Substitutions in a minibinder against a mannose-6-phosphate isomerase type II C-terminal domain-containing protein

The target was the mannose-6-phosphate isomerase type II C-terminal domain-containing protein from Gammaproteobacteria bacterium.

Target sequence: MVMSKIQSILEDKQEKVIRPWGYYHLLVKTNEYLIKQIVILPKKSISLQKHKHRSEHWIVLNGEADIVIDNKIMLLKESESAFVPANKKHKITNNLSQPLIILETQLGKILSEEDIIRYDVDYTK

Starting minibinder sequence: QRERERRDRQVLPRVVPVILALAVLEQLAREGFLEEAEREMLALEREVEPLEQEDISPNVRQVIRLVIRVLRRARRRVRRARARQQ

The two are predicted to dock like this:
Amino acid sequence: MVMSKIQSILEDKQEKVIRPWGYYHLLVKTNEYLIKQIVILPKKSISLQKHKHRSEHWIVLNGEADIVIDNKIMLLKESESAFVPANKKHKITNNLSQPLIILETQLGKILSEEDIIRYDVDYTK
Amino acid sequence: QRERERRDRQVLPRVVPVILALAVLEQLAREGFLEEAEREMLALEREVEPLEQEDISPNVRQVIRLVIRVLRRARRRVRRARARQQ
């Protein structure tokens, strides 16, 4: 199918950023928003963190996400979403044996890595 | 390509609010406001669908396609939940 083949070609050309929990592709970066497609490998987590000046929105594209936001635990299934207000602690865990894929949108006046406060993981800059 | 970057900047302000509204509508559905959630999800879908046809970058087009897919699945899920109340 033509549309499916076009999507595959586009994915092959996207820059991949590797992390201990998996990887992401940066799809959109502007001064006002940043959009990533995030892949969390089986049994991995993006560890607890918070951001003072930005909010985040997560949509599950594949798999299931075990989410902690402001100490509240929830499960997001495919096509479900959650909003993380600025200054709230949050964590995402993939407890399944398949990849968890998330579309993440970041919003705020400050989208700097200096706005990140990490609690239980040492992220390289 | 400056022309495509300019079109991306014109289109993204119409897509990003839709992404954010989805979280609110999912919360409405979880709280039992199924008719309202379904109606608003359809409205968002109709607002975003024409944007896929714009001369935008492949990355922005991919975001739009993913958002449309999610809206359709979410609306179908809410519609099924409404039908079970019959």
């Amino acid at each position: 199918m033509v549309m499916s083949k076009i999507q595959s070609i586009l994915e092959d050309k996207q820059e991949k950023v590797i992390r201990p929990w998996g990887y992401y592709h940066l799809l959109v970066k502007t001064n006002e928003y940043l959009i990533k497609q995030i892949v969390i490998l089986p049994k991995k987590s993006i560890s607890l963190q918070k951001h003072k000046h930005r909010s985040e929105h997560w949509i599950v594209l594949n798999g299931e996400a075990d989410i902690v936001i402001d100490n509240k635990i929830m499960l997001l299934k495919e096509s479900e979403s959650a909003f993380v207000p600025a200054n709230k602690k949050h964590k995402i865990t993939n407890n399944l044996s398949q990849p968890l894929i998330i579309l993440e949108t970041q919003l705020g006046k400050i989208l700097s890595e200096e706005d990140i406060i990490r609690y239980d993981v040492d992220y390289t800059k | 390509q400056r022309e495509r970057e300019r079109r991306d900047r014109q289109v993204l302000p119409r897509v990003v609010p839709v992404i954010l509204a989805l979280a609110v509508l999912e919360q409405l559905a979880r709280e039992g406001f199924l008719e309202e959630a379904e109606r608003e999800m359809l409205a968002l879908e109709r607002e975003v669908e024409p944007l896929e046809q714009e001369d935008i970058s492949p990355n922005v087009r991919q975001v739009i396609r993913l958002v449309i897919r999610v809206l359709r699945r979410a609306r179908r899920r809410v519609r099924r939940a409404r039908a079970r109340q019959q």

Every structure and every statement about binding below was computed rather than measured.

1. The first mutant combined F to G at position 33, in a binder loop, with I to V at position 64, in helix 3. Predicted affinity was essentially unchanged. Both substitutions removed hydrophobic bulk, but neither the starting design nor the mutant could be placed reliably on the target, so no contacts could be compared. The starting design remained the best design so far.

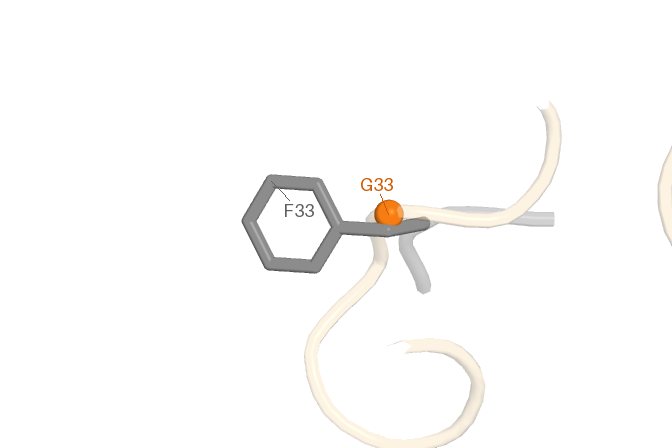
F to G at position 33, with no target residue near enough to draw; in the close-ups, old side chains are gray, new ones orange and target residues blue. Each close-up shows one of several predicted models, with close polar atoms joined by dashes; the text follows the consensus of the predictions, so the two can differ.

2. Helix 3 received N to T at position 59, R to L at position 69 and R to Y at position 73. The calculation disfavored this mutant. It had given up two positive charges, but with its placement still uncertain, the loss could not be traced to any interaction.

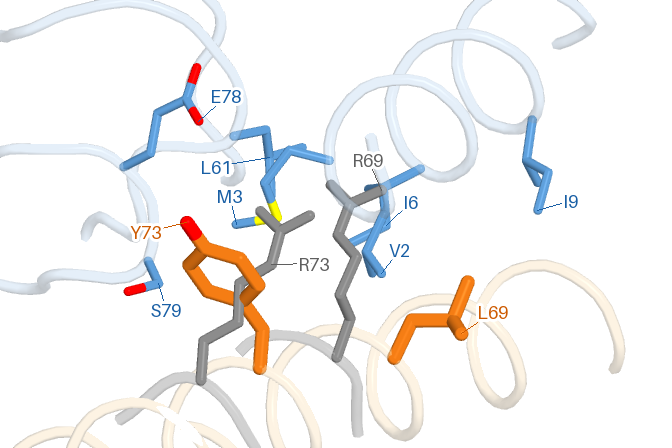
R to Y at position 73 and R to L at position 69, with target residues including L61, E78 and S79.

3. With R to Q at position 65 and L to F at position 66, both in helix 3, the binder was predicted to bind more weakly. A charge had been removed and an aromatic ring added, yet there was again no dependable binding mode to explain the result. Neither substitution was kept.

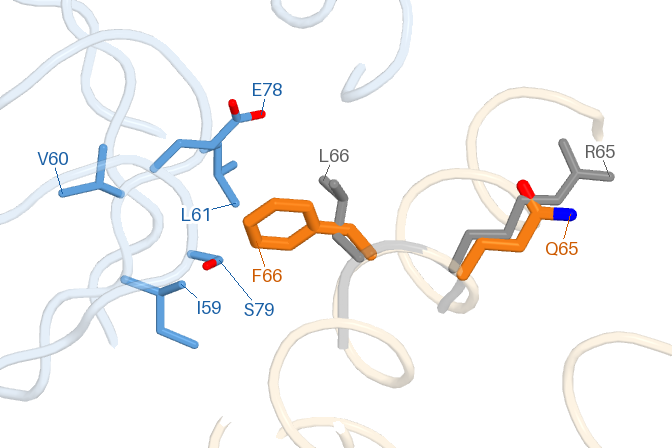
L to F at position 66 and R to Q at position 65 near target I59, V60, L61, E78 and S79, with the old binder laid onto the new pose.

4. L to Q at position 20, in helix 1, was paired with A to G at position 74, in helix 3. Predicted affinity rose, and a well-defined complex emerged. Binder Q20 lay against target H57 and L107, whereas G74 made no persistent contact. Glutamine offers methylene groups and a polar tip, which may suit a site shared by a histidine and a leucine, although the substitutions were not tested separately. This mutant became the best design so far.

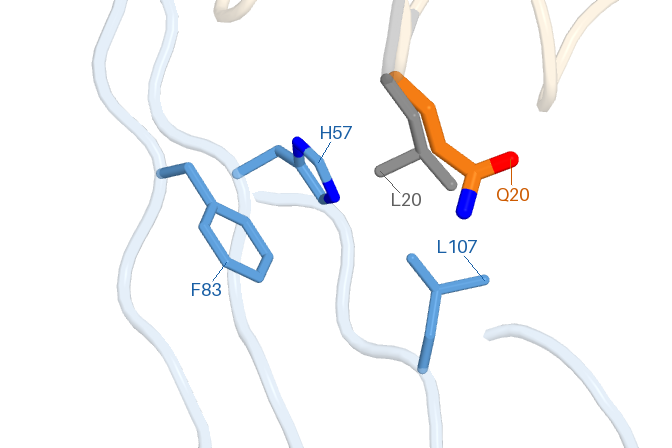
L to Q at position 20, with target H57, F83 and L107.

5. E to P at position 26, in helix 1, together with V to L at position 70, in helix 3, gave a predicted loss. Binder E26 had grazed target S79, E80 and S81, and V70 had rested on target I59 and S79; the mutant had no reliable placement. Proline may have distorted the helix, or leucine may have crowded the target surface.

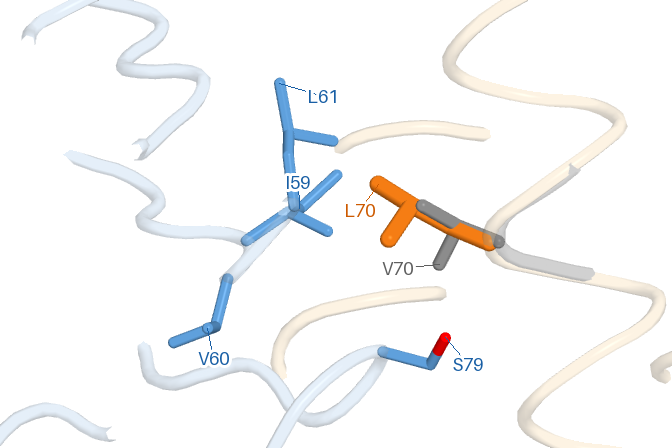
V to L at position 70 near target I59, V60, L61 and S79, with the mutant laid onto the earlier design's pose.

6. The single substitution N to L at position 59, in helix 3, lowered predicted affinity. Binder N59 had packed against target Q14 and L27, hydrogen bonding to Q14 and to the backbone of L27. Leucine is similar in size, but its side chain cannot form these bonds. The complex became uncertain, suggesting that the amide helped anchor helix 3.

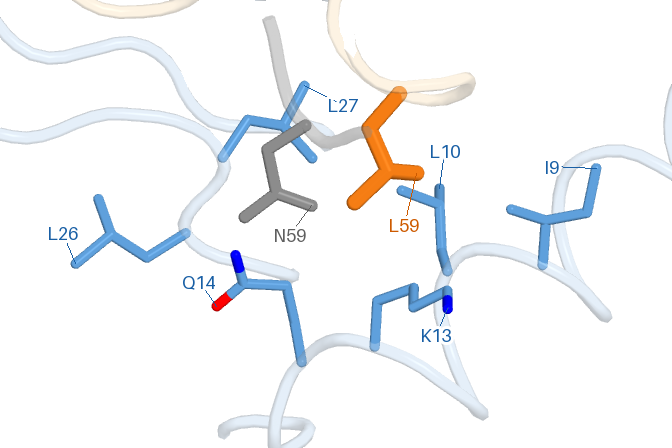
N to L at position 59, with target residues including Q14, L26 and L27.

7. R to K at position 77, in helix 3, left predicted affinity about where it was. Binder R77 had only brushed target E78, S79 and E80, while K77 formed a salt bridge with E80. Such ion pairs often add little when water competes for both charges, which may have applied here. Arginine was retained.

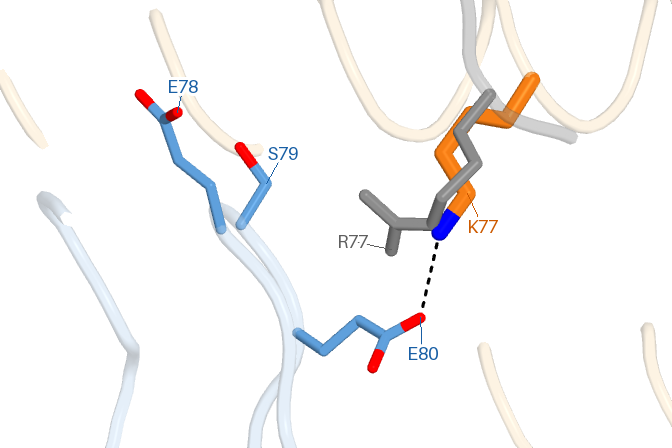
R to K at position 77, with target E78, S79 and E80.

8. The calculation was indifferent to R to Y at position 30, in helix 1. Binder R30 had marginal contact with target S81, and Y30 had no lasting partner. Elsewhere, binder E26 gained hydrogen bonds to S81, including its backbone, while binder N59 lost its hydrogen bond and packing with target Q14. These shifts may have offset each other, and the tyrosine was not adopted.

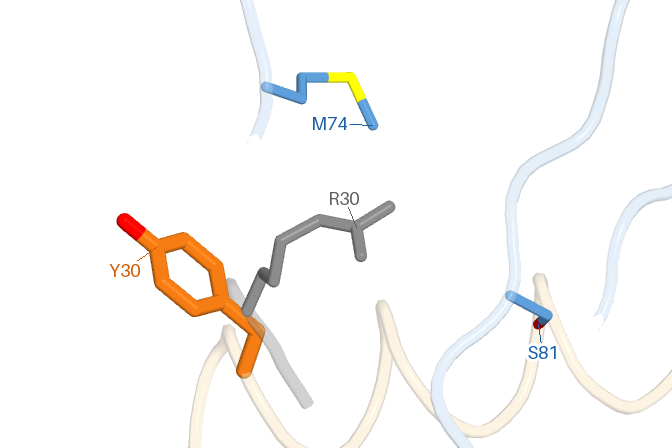
R to Y at position 30, with target M74 and S81.

9. This mutant carried L to Y at position 12, in helix 1, with R to M at position 65 and L to I at position 66, in helix 3. Predicted affinity fell. Binder L12 had packed against target V28 and Y33, and L66 against target L61, while R65 had no stable partner. The defined binding mode disappeared. Tyrosine may have been too bulky for the leucine's site, but its effect was not isolated.

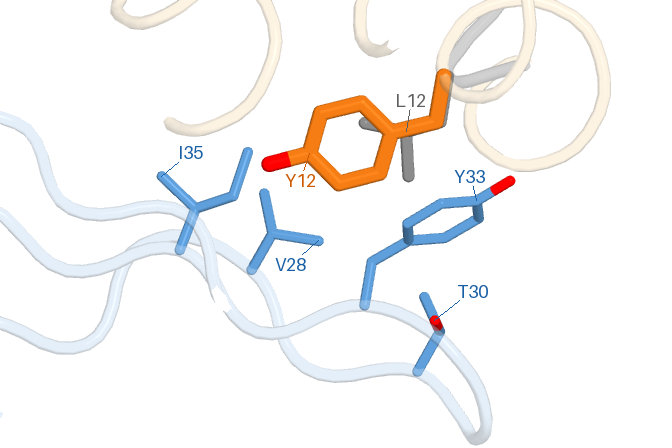
L to Y at position 12, with target V28, T30, Y33 and I35.

10. Helix 1 was altered by L to F at position 12, P to A at position 13 and R to L at position 30. Weaker binding was predicted, with no reliable placement. Binder P13 and R30 had only skimmed target Y33 and S81, respectively, so L12 had the most substantial contacts of the three. A poorly fitting ring beside target V28 and Y33 was again plausible, though removing the proline could also have altered the helix.

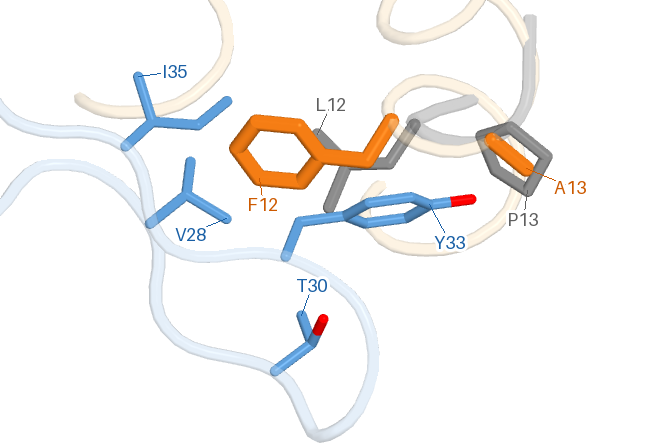
L to F at position 12 and P to A at position 13 near target V28, T30, Y33 and I35, with the mutant laid onto the earlier design's pose.

11. Q to L at position 20, restoring the original residue in helix 1, was combined with L to D at position 66, in helix 3. The result was a predicted loss and an ill-defined complex. The mutant lacked the glutamine that had met target H57 and L107, and it put a carboxylate where leucine had met target L61. Burying a charge against a hydrophobic residue is costly, so either substitution could have been responsible.

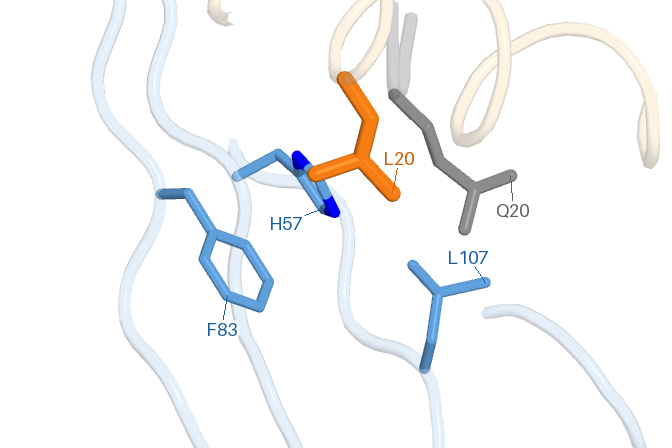
Q to L at position 20 near target H57, F83 and L107, with the mutant laid onto the earlier design's pose.

12. E to Y at position 26, in helix 1, accompanied V to N at position 67 and R to L at position 77, in helix 3. This combination was disfavored by the calculation. Binder E26 and R77 had lightly touched target S79 and E80, among others, and V67 had no consistent contact. Such weak contacts did not explain why the placement became unreliable, although charged residues may suit this polar patch better.

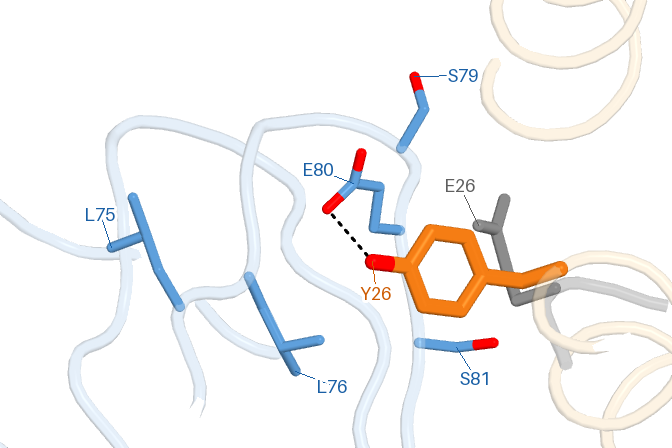
E to Y at position 26, with target L75, L76, S79, E80 and S81.

13. P to I at position 13 and L to T at position 22, in helix 1, were joined by N to L at position 59, in helix 3. The mutant was predicted to bind more weakly and had no clear binding mode. Binder P13 had grazed target Y33, and L22 had packed against target I59, a contact the smaller, more polar threonine might make less well. Since removing the hydrogen-bonding N59 was already unfavorable alone, little could be concluded about the other two.

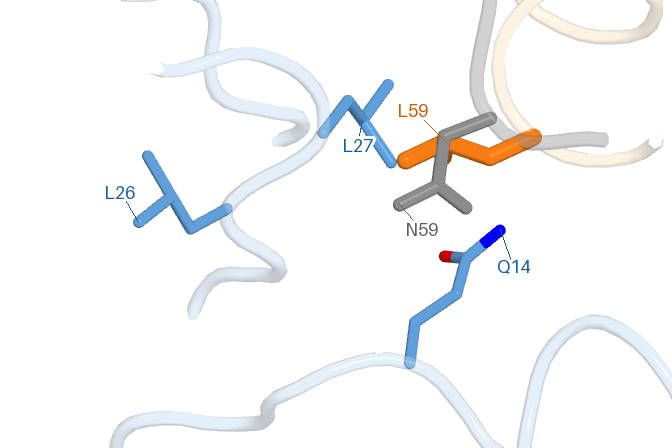
N to L at position 59 near target Q14, L26 and L27, with the mutant laid onto the earlier design's pose.

14. R to K at position 73, in helix 3, brought no appreciable change in predicted affinity. Lysine preserved the salt bridge to target E78 and added packing against S79. Binder I19 also reached target H57 and binder R77 hydrogen bonded to S79, while binder N59 stopped packing against target Q14. Either positive side chain appeared adequate, and the best design so far kept arginine.

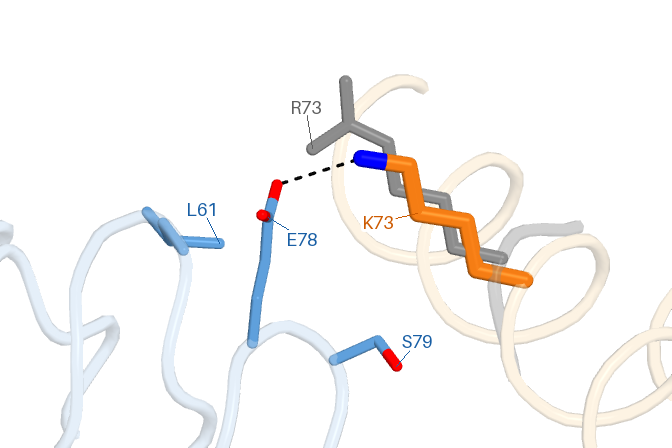
R to K at position 73, with target L61, E78 and S79.

15. When L to Y at position 12, in helix 1, was combined with R to T at position 65 and V to L at position 70, in helix 3, predicted affinity dropped. The complex was no longer well defined. Binder R65 had not steadily engaged the target, but the other substitutions enlarged residues already packed against it, L12 on V28 and Y33, and V70 on I59 and S79. Both had appeared in earlier predicted losses, consistent with limited room, though neither was tested alone.

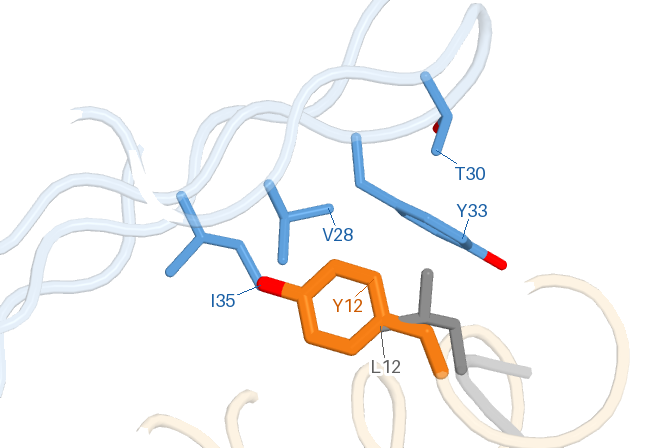
L to Y at position 12 near target V28, T30, Y33 and I35, with the mutant laid onto the earlier design's pose.

16. A to H at position 23, in helix 1, produced a large predicted gain. Binder A23 had packed against target A82 and hydrogen bonded through its backbone to S81. H23 kept that bond and reached target F83, probably supplying ring packing that a methyl group could not. Binder V16 also gained contact with target L107, and E26 formed hydrogen bonds to target S81, including its backbone, although binder N59 lost its packing against target Q14. This mutant became the best design so far.

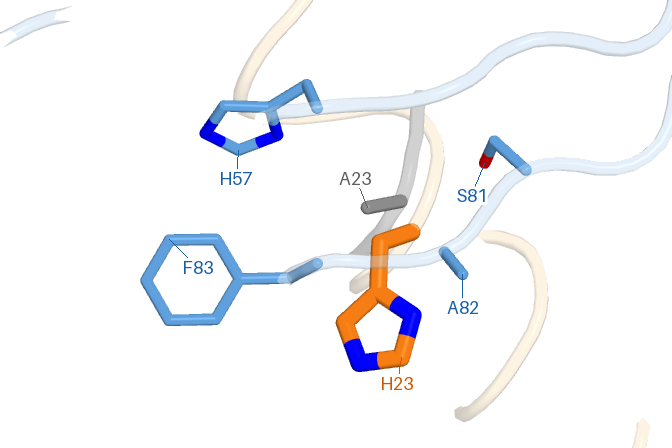
A to H at position 23, with target H57, S81, A82 and F83.

17. R to E at position 9, in helix 1, was made with L to I at position 66 and V to A at position 70, in helix 3. The mutant was predicted to bind more tightly and was kept. Position 9 had no steady target contact with either charge. Binder I66 retained the leucine's contact with target L61 and added L103, while A70 only grazed target I59 and S79, where valine had packed. Binder I19 gained contact with target H57. A smaller residue at 70 may have let the helices settle differently, but no substitution could be credited alone, and I66 had also been part of the disfavored mutant 9.

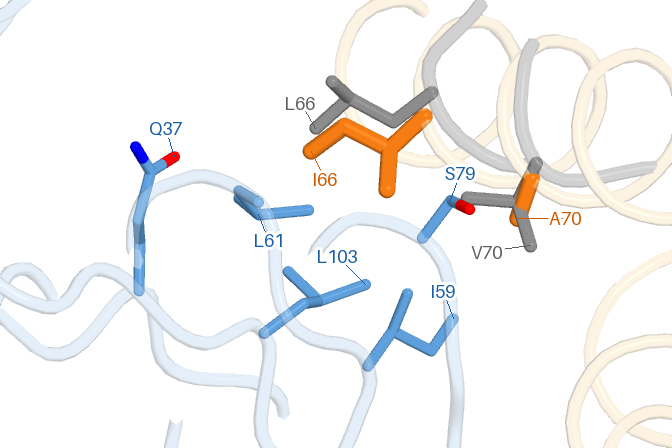
L to I at position 66 and V to A at position 70, with target Q37, I59, L61, S79 and L103.

Mutant 17 was the best design overall, with a confidently modelled interface and far higher predicted affinity than the start. It carried the substitutions of mutants 4, 16 and 17, giving E9, Q20, H23, I66, A70 and G74.

Final sequence: QRERERRDEQVLPRVVPVIQALHVLEQLAREGFLEEAEREMLALEREVEPLEQEDISPNVRQVIRIVIRALRRGRRRVRRARARQQ

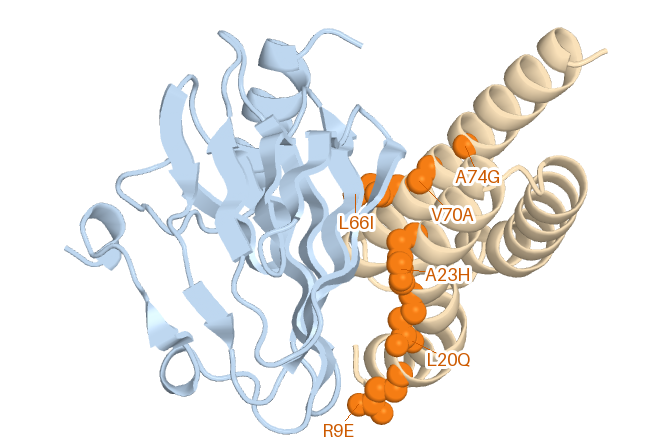
The whole final complex, with the target pale blue, the binder pale orange and side chains that differ from the start as orange spheres.

The predictions favored two helices lying against the target's strands, with hydrophobic packing supported by polar contacts. On helix 1, the clearest preference was for histidine over alanine at position 23, against target A82 and F83. The favored design also placed Q20 against target H57 and L107, and E26 within hydrogen-bonding reach of target S81. Aliphatic residues supplied the remaining packing: binder L12 on target V28 and Y33, V16 on Y33 and L107, I19 on H57, and L22 on I59.

On helix 3, the calculations favored asparagine over leucine at position 59, where it bonded to target Q14 and the L27 backbone. Binder Q62 hydrogen bonded to target Q37, V63 covered target I35, and I66 covered target L61 and L103, with a small residue at position 70. Binder R69 and R73 paired with target E78, and R77 bonded to target S79; lysine served about equally well at 73 and 77. The clearest thing to avoid was leucine at 59. Aromatic residues at 12, proline or tyrosine at 26, aspartate at 66 and leucine at 70 also accompanied predicted losses, but only in combinations, so those cautions were less certain.